# Interface edits in a minibinder against a P-loop hydrolase

A loop tryptophan, with its broad indole ring, is the most distinctive residue at this site on a P-loop containing nucleoside triphosphate hydrolase from Sphingobacteriaceae. All structures and binding outcomes described here are predicted, not measured.

Target sequence: MKRTKENFIVITGGPGVGKTTLIEVLHQQGFQIVEEDARKIIRDQIATRKDGLPWKNKALYAALMLEASMKSYDDMMCSENTGFTFFDRGVLDSICYMGMENIPITEETKALMKQYAYNSKVFILPPWKEIYEIDSERKQIWSEAEATFNNMQETYLAFGYDIVEVPKITPEERMQYILQQVGNNGRSVRIG

Starting binder, 64 residues: MTRDLTPAERRRLRRRIARLVAAQFPDRGEPAGNEATAAISRVASRLGLPVDEVEELYEESLAQ

Predicted structure:
Amino acid sequence: MKRTKENFIVITGGPGVGKTTLIEVLHQQGFQIVEEDARKIIRDQIATRKDGLPWKNKALYAALMLEASMKSYDDMMCSENTGFTFFDRGVLDSICYMGMENIPITEETKALMKQYAYNSKVFILPPWKEIYEIDSERKQIWSEAEATFNNMQETYLAFGYDIVEVPKITPEERMQYILQQVGNNGRSVRIG
Amino acid sequence: MTRDLTPAERRRLRRRIARLVAAQFPDRGEPAGNEATAAISRVASRLGLPVDEVEELYEESLAQ
Repeated sequence: MKRTKENFIVITGGPGVGKTTLIEVLHQQGFQIVEEDARKIIRDQIATRKDGLPWKNKALYAALMLEASMKSYDDMMCSENTGFTFFDRGVLDSICYMGMENIPITEETKALMKQYAYNSKVFILPPWKEIYEIDSERKQIWSEAEATFNNMQETYLAFGYDIVEVPKITPEERMQYILQQVGNNGRSVRIG
Repeated sequence: MTRDLTPAERRRLRRRIARLVAAQFPDRGEPAGNEATAAISRVASRLGLPVDEVEELYEESLAQ
């Protein structure tokens, strides 16, 4: 059975895209935020001397990320919040990671992920080519950012979502853009 | 090998590694999980150190 929550909005993107600042602006406006779990997982694994780190055991790391994202989703489904909840990455970001790292994904897992549904519009922040200068190291970092961006889009599209690329504008303007796309309080300001 | 370093030299190298990794991700100051292995490898290549030794020092920096 597919669970759909129209007020659950995914915001995703790679490095250097302004996602952190956008999440902060949304939080300051009073929206519920669900933060990504990667940092906490990595710190917890190190503190407890476990190997679920991307550079040690990427399959275990991926499983931990998926489990944490599912728990965060379930917690929000149980909350009394009736406004928008913005997810700093969704469960499908973990699926994207598994695909990029050649970690097998079972059909059972794919079916389970369809039960963790968000608003059909997924917002992705594109990488900014201008911050990746031309030298061999920066060129490799850009290539990785571009690959992550493409794989995130492909993953969400494969699960039936619509990808909405967020313009390279100020964080406040990005927030207004997103709110217009999903409808704010039943009122939309027409532009034009 | 980094096991020949004094404690002070090891601390300086650890901080340098942490800064070099962070500099690759100006928006967040750290890699996401899918970015971490490549970021560590680039630092290891830049410093001419074995990847596993850079991984160890990076882990130590995160444990602080």

Each candidate carries one edit to the template, the best design so far. Target residues are always labelled as such; all others belong to the binder.

## The tryptophan patch and the glycine-rich loop

The first candidate carries E59I in helix 3. E59 lies against target I46, L53 and W55, hydrogen-bonds to that tryptophan and forms a salt bridge with target K56. Grafting E59I onto the template greatly loosens its predicted grip. No reliable pose emerges; isoleucine can make neither polar interaction, which may explain the loss.

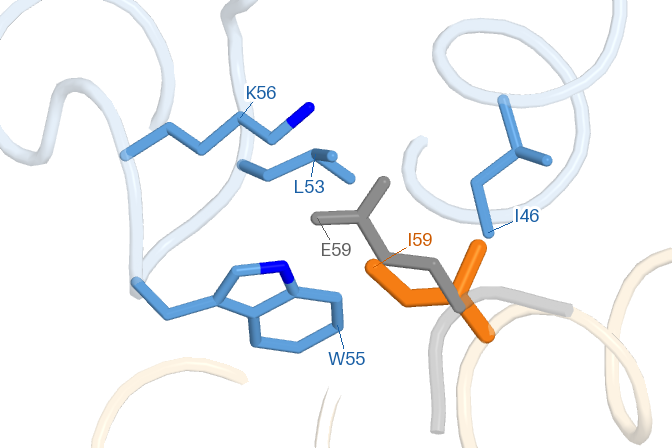
E59I beside target I46, L53, W55 and K56, with the old side chain gray, the new one orange and target residues blue. Here and below, any dashes link polar atoms that lie close in one sampled model; only those that persist from model to model count as bonds in the text.

E55R replaces another helix 3 glutamate, which rests against target W55. Its predicted effect on binding, judged against the template, is a reduction. The binder's placement is uncertain, but arginine may be too long here, or its charge unwelcome near target K56.

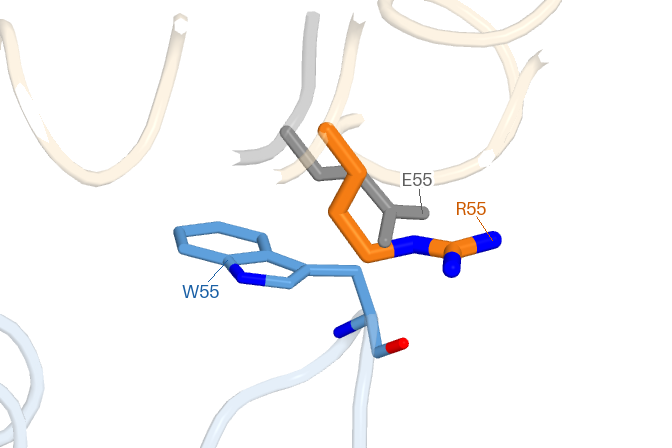
E55R beside target W55.

D27H alters the binder loop, where D27 touches target G16 and hydrogen-bonds to the backbone of target G18. This edit is expected to weaken the complex. The new contacts cannot be assigned with confidence. P-loops normally cradle phosphate, so a carboxylate plausibly suits this one better than an imidazole.

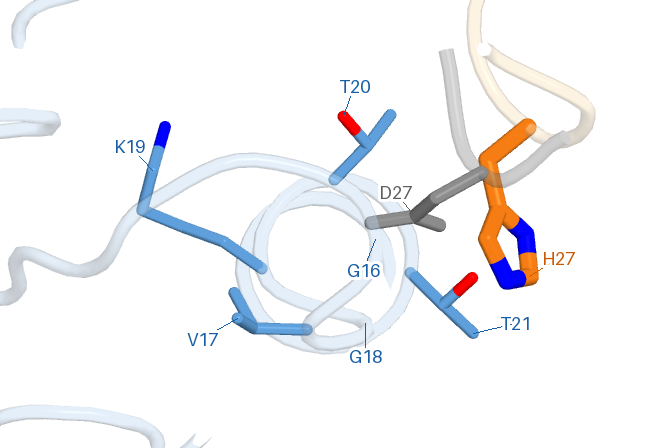
D27H beside target G16 through T21.

E59R puts arginine in place of the glutamate that links target W55 and K56. With this edit, predicted affinity decreases sharply. No dependable pose results, and repulsion from the target lysine may compound the loss of the salt bridge.

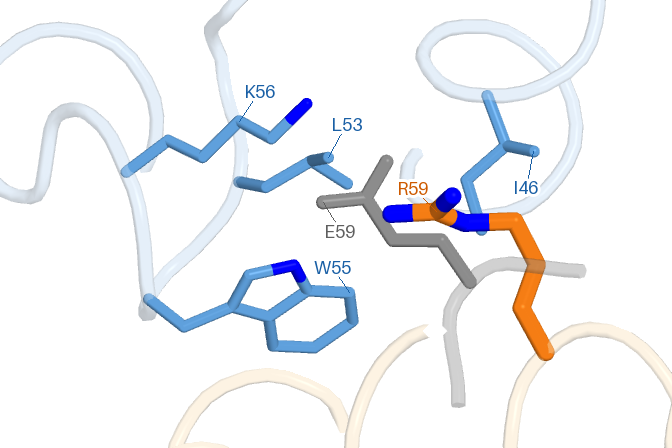
E59R beside target I46, L53, W55 and K56.

E59K exchanges the same glutamate for lysine. Per the model, binding moves far downward relative to the template. The complex is again unresolved. Since hydrophobic and basic replacements both fare badly, the missing carboxylate is the likely common cause.

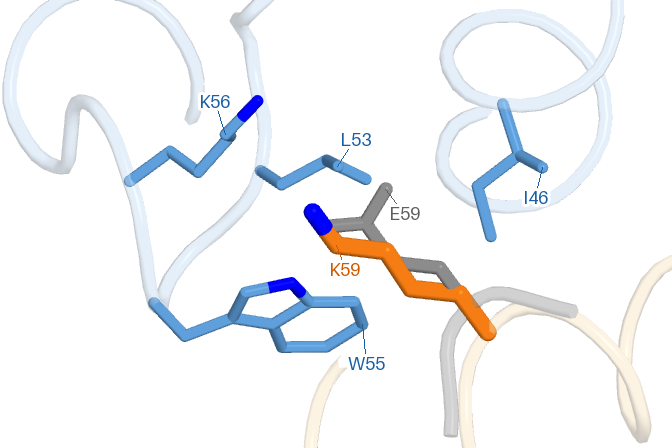
E59K beside target I46, L53, W55 and K56.

Y58F removes the hydroxyl from a helix 3 ring that leans on target W55. The change leaves predicted affinity about the same, and the starting design remains the template. F58 keeps the ring contact, suggesting that the hydroxyl is dispensable, although R28 leaves target P15 and N34 loses its hydrogen bond to target T148.

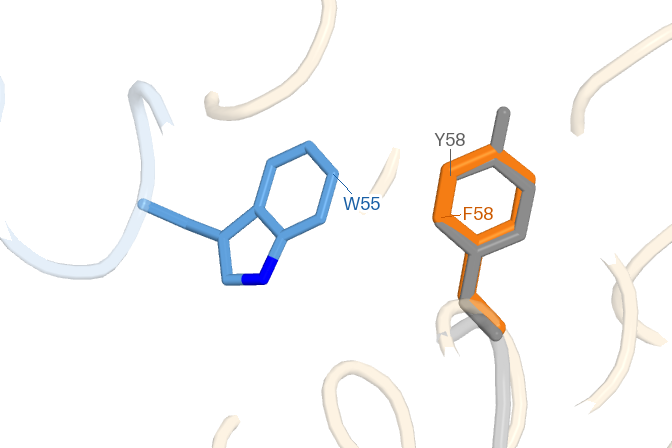
Y58F beside target W55.

## The tip of helix 3

A63L enlarges a residue that only grazes target I46. Grafting it onto the template improves the modelled grip, and the edit is carried forward. L63 reaches both target I46 and A47, probably burying nonpolar surface that alanine leaves exposed.

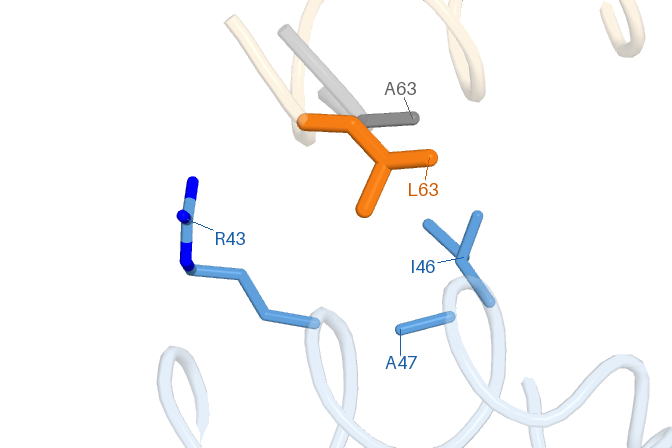
A63L beside target R43, I46 and A47.

L63D replaces that leucine, seated on target I46 and A47, with aspartate. The computed effect, judged against the new template, is reduced binding. No trustworthy pose is available, but a short, charged side chain is presumably a poor partner for two nonpolar residues.

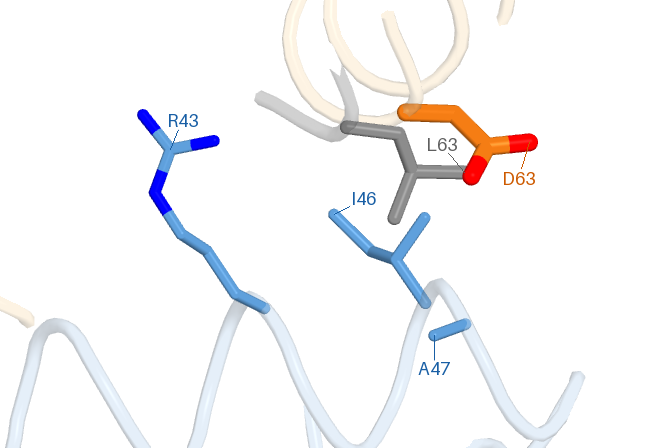
L63D beside target R43, I46 and A47.

## The start of helix 2

A36E introduces glutamate where a methyl group meets target W55. It is expected to weaken the complex severely. The binder cannot be placed reliably; crowding against the indole, burial of a charge, or both could be responsible.

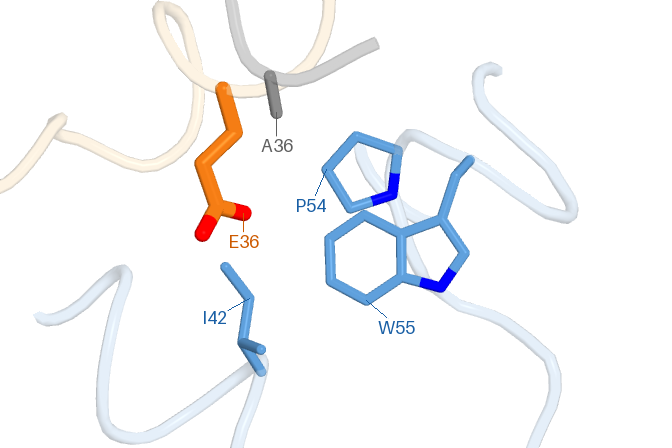
A36E beside target I42, P54 and W55.

N34I replaces an asparagine that contacts target Y97 and M100 and hydrogen-bonds to target T148. With this edit, affinity is predicted to increase, and the candidate becomes the template. I34 lies against target Y97, M100 and E101, where nonpolar packing apparently outweighs the lost hydrogen bond. Gains elsewhere may contribute: the A23 backbone hydrogen-bonds to target R138, while E30 touches target R39 and forms a salt bridge with target R43.

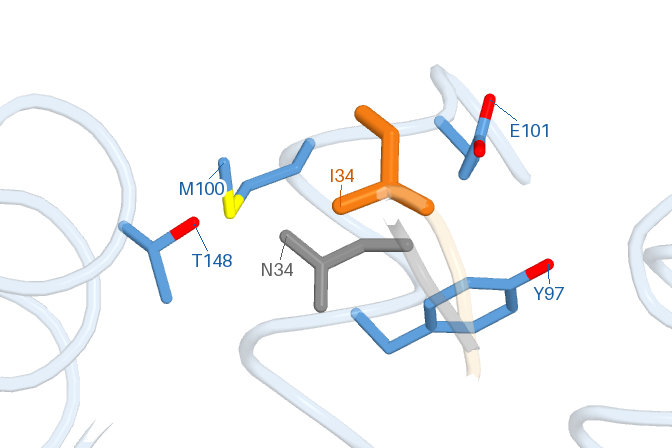
N34I beside target Y97, M100, E101 and T148.

## Helix 3 and the binder loop

L62K alters a leucine whose side chain meets target I46 and whose backbone hydrogen-bonds to target R43. Per the model, binding moves steeply downward from the template. The pose is uncertain, but lysine would bring charge to a nonpolar contact beside a target arginine, a likely double penalty.

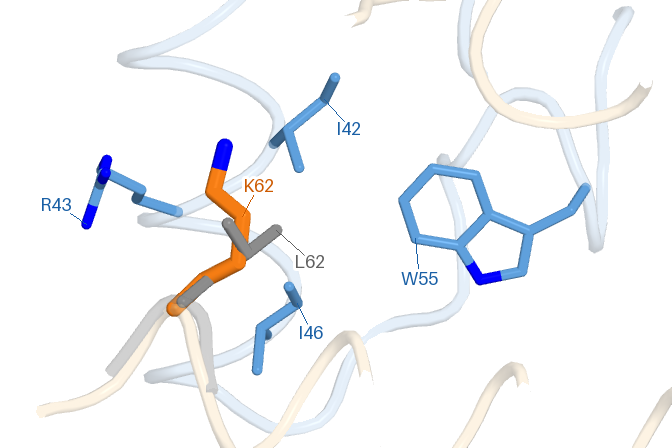
L62K, laid onto the earlier design's pose, beside target I42, R43, I46 and W55.

D27E lengthens the acid that now touches target G16 and G18 and hydrogen-bonds to the latter's backbone. The change does not appreciably alter predicted affinity and is not retained. E27 preserves these contacts, although R28 loses a hydrogen bond to target T20. Together with D27H, this suggests that charge matters more here than exact length.

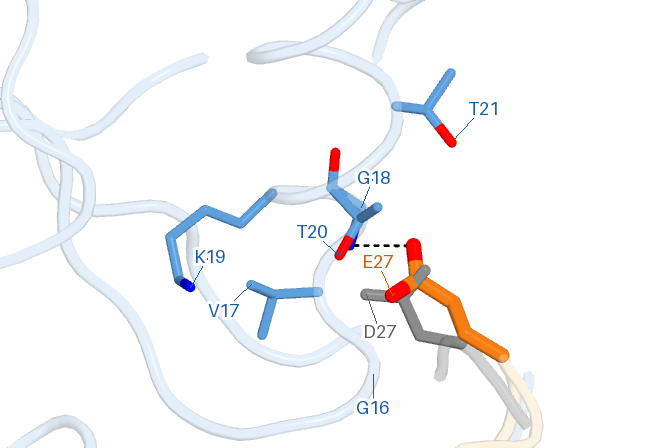
D27E beside target G16 through T21.

L63I shifts the branch point of the side chain covering target I46 and A47. Grafting it onto the template leaves the predicted grip essentially unchanged, so leucine stays. I63 touches only target I46, and hydrogen bonds from R28 to target T20 and from T37 to the target P54 backbone disappear, apparently at little cost.

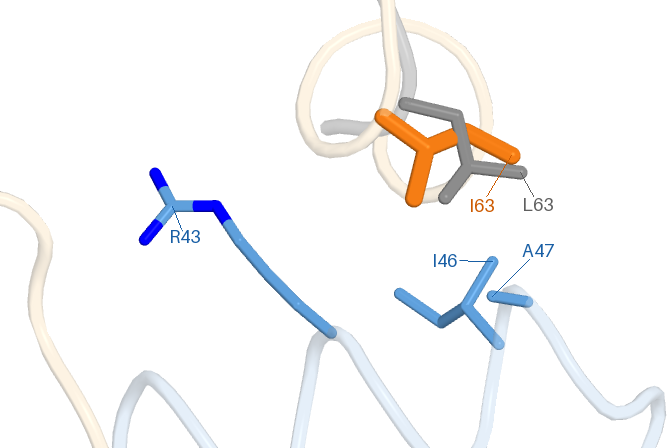
L63I beside target R43, I46 and A47.

L63M offers the same two target residues a flexible, unbranched side chain. Its modelled effect on binding is about neutral, and the template stands. M63 keeps both contacts, while R28 again loses its bond to target T20. The position seems to accept several hydrophobic shapes larger than alanine.

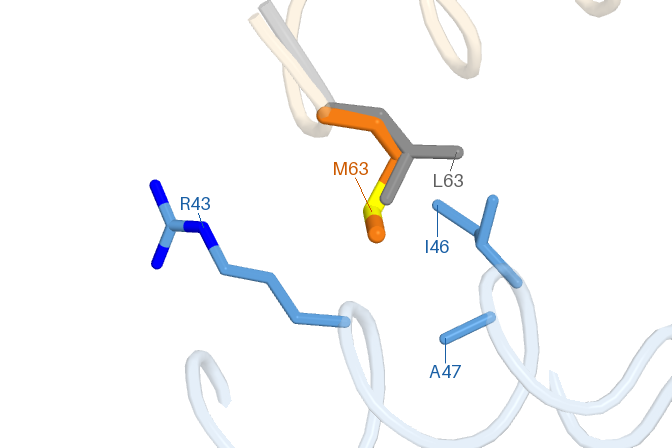
L63M beside target R43, I46 and A47.

## Around the target's charged side chains

A38Q extends a helix 2 alanine that scarcely reaches target E144. The edit is expected to strengthen the complex, and it joins A63L and N34I in the template. Q38 settles against target E144, P26 gains contacts with target G16 and Y132, and T37 hydrogen-bonds to the target W55 backbone. Meanwhile, D27 and R28 lose their hydrogen bonds to target G18 and T20, respectively, and E30 loses a salt bridge with target R39. The benefit may come from glutamine's longer polar reach, from this wider adjustment, or from both.

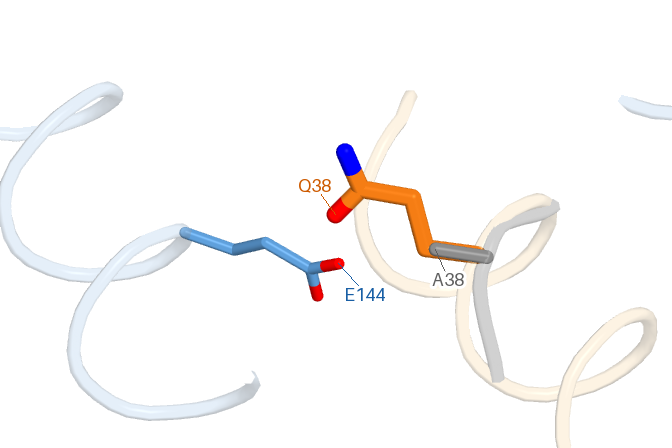
A38Q beside target E144.

E30K reverses a charge in the binder loop. E30 forms a salt bridge with target R43 and lies along target R39, to which its backbone also hydrogen-bonds. After this edit, predicted affinity decreases. K30 still touches target R39, but the like charges probably repel. I34 also leaves target Y97, and hydrogen bonds from G33 to target Y61 and from T37 to target W55 are lost.

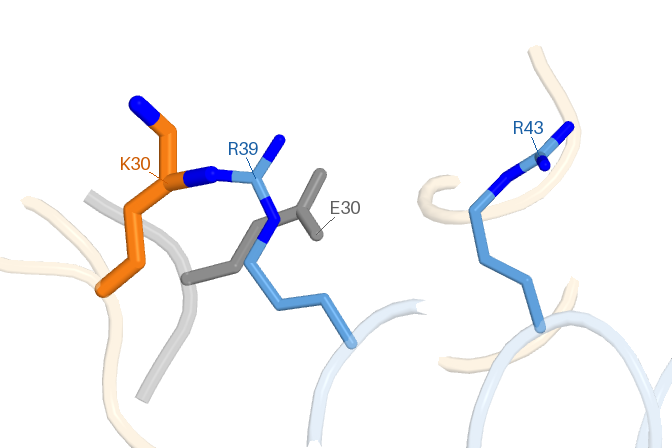
E30K beside target R39 and R43.

E55D shortens the glutamate resting on target W55 by one methylene. Per the model, binding moves far downward relative to the template. Yet D55 keeps that contact and adds both a hydrogen bond to target W55 and a salt bridge with target K56, so the local contacts do not explain the result. The shorter acid may pull the binder out of register. F25 leaves target P15 and P26 leaves target I131 and Y132, while D27 bonds to the target G16 backbone and R28 meets target T20, close to the like charge of target R39.

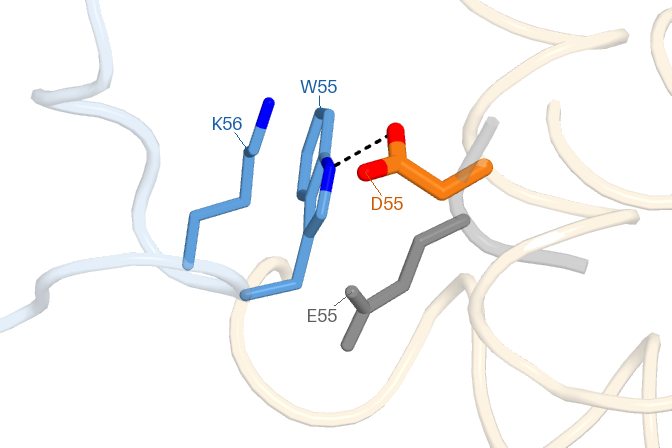
E55D beside target W55 and K56.

E55Q removes the charge from the same glutamate while preserving its length. The change leaves computed affinity about where it was and is not adopted. Q55 still rests on target W55. Taken with the arginine and aspartate candidates, this suggests that reach matters more here than negative charge.

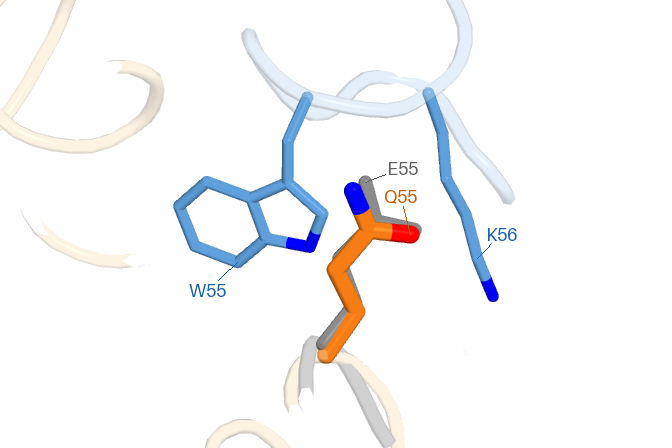
E55Q beside target W55 and K56.

## The whole interface

The best design combines N34I, A38Q and A63L. It is predicted to bind far better than the starting design, with a confidently modelled interface.

Final sequence: MTRDLTPAERRRLRRRIARLVAAQFPDRGEPAGIEATQAISRVASRLGLPVDEVEELYEESLLQ

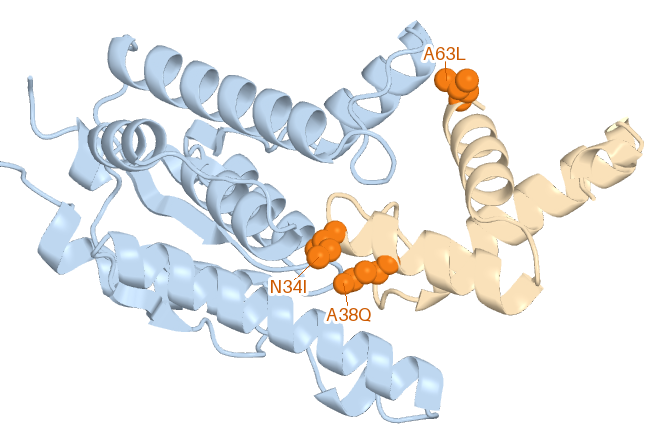
The final complex, with the target pale blue, the binder pale orange and the side chains changed by N34I, A38Q and A63L as orange spheres.

The predictions favor a binder that surrounds target W55 with A36, T37, I40, E55, Y58 and E59. Among the residues tried, they prefer glutamate at 59, small alanine at 36, either tyrosine or phenylalanine at 58, and glutamate or glutamine at 55. Beside this patch, they favor leucine at 62 and leucine, isoleucine or methionine at 63 to cover target I46. Elsewhere they favor isoleucine at 34 against target Y97 and M100, glutamine at 38 against target E144, and acids at 27 and 30 facing the target's P-loop and arginines, respectively.

The predictions disfavor basic residues at 30, 55, 59 and 62, acids at 36 and 63, isoleucine at 59 and histidine at 27. They also disfavor aspartate at 55, where extra local bonds accompany a much poorer predicted complex.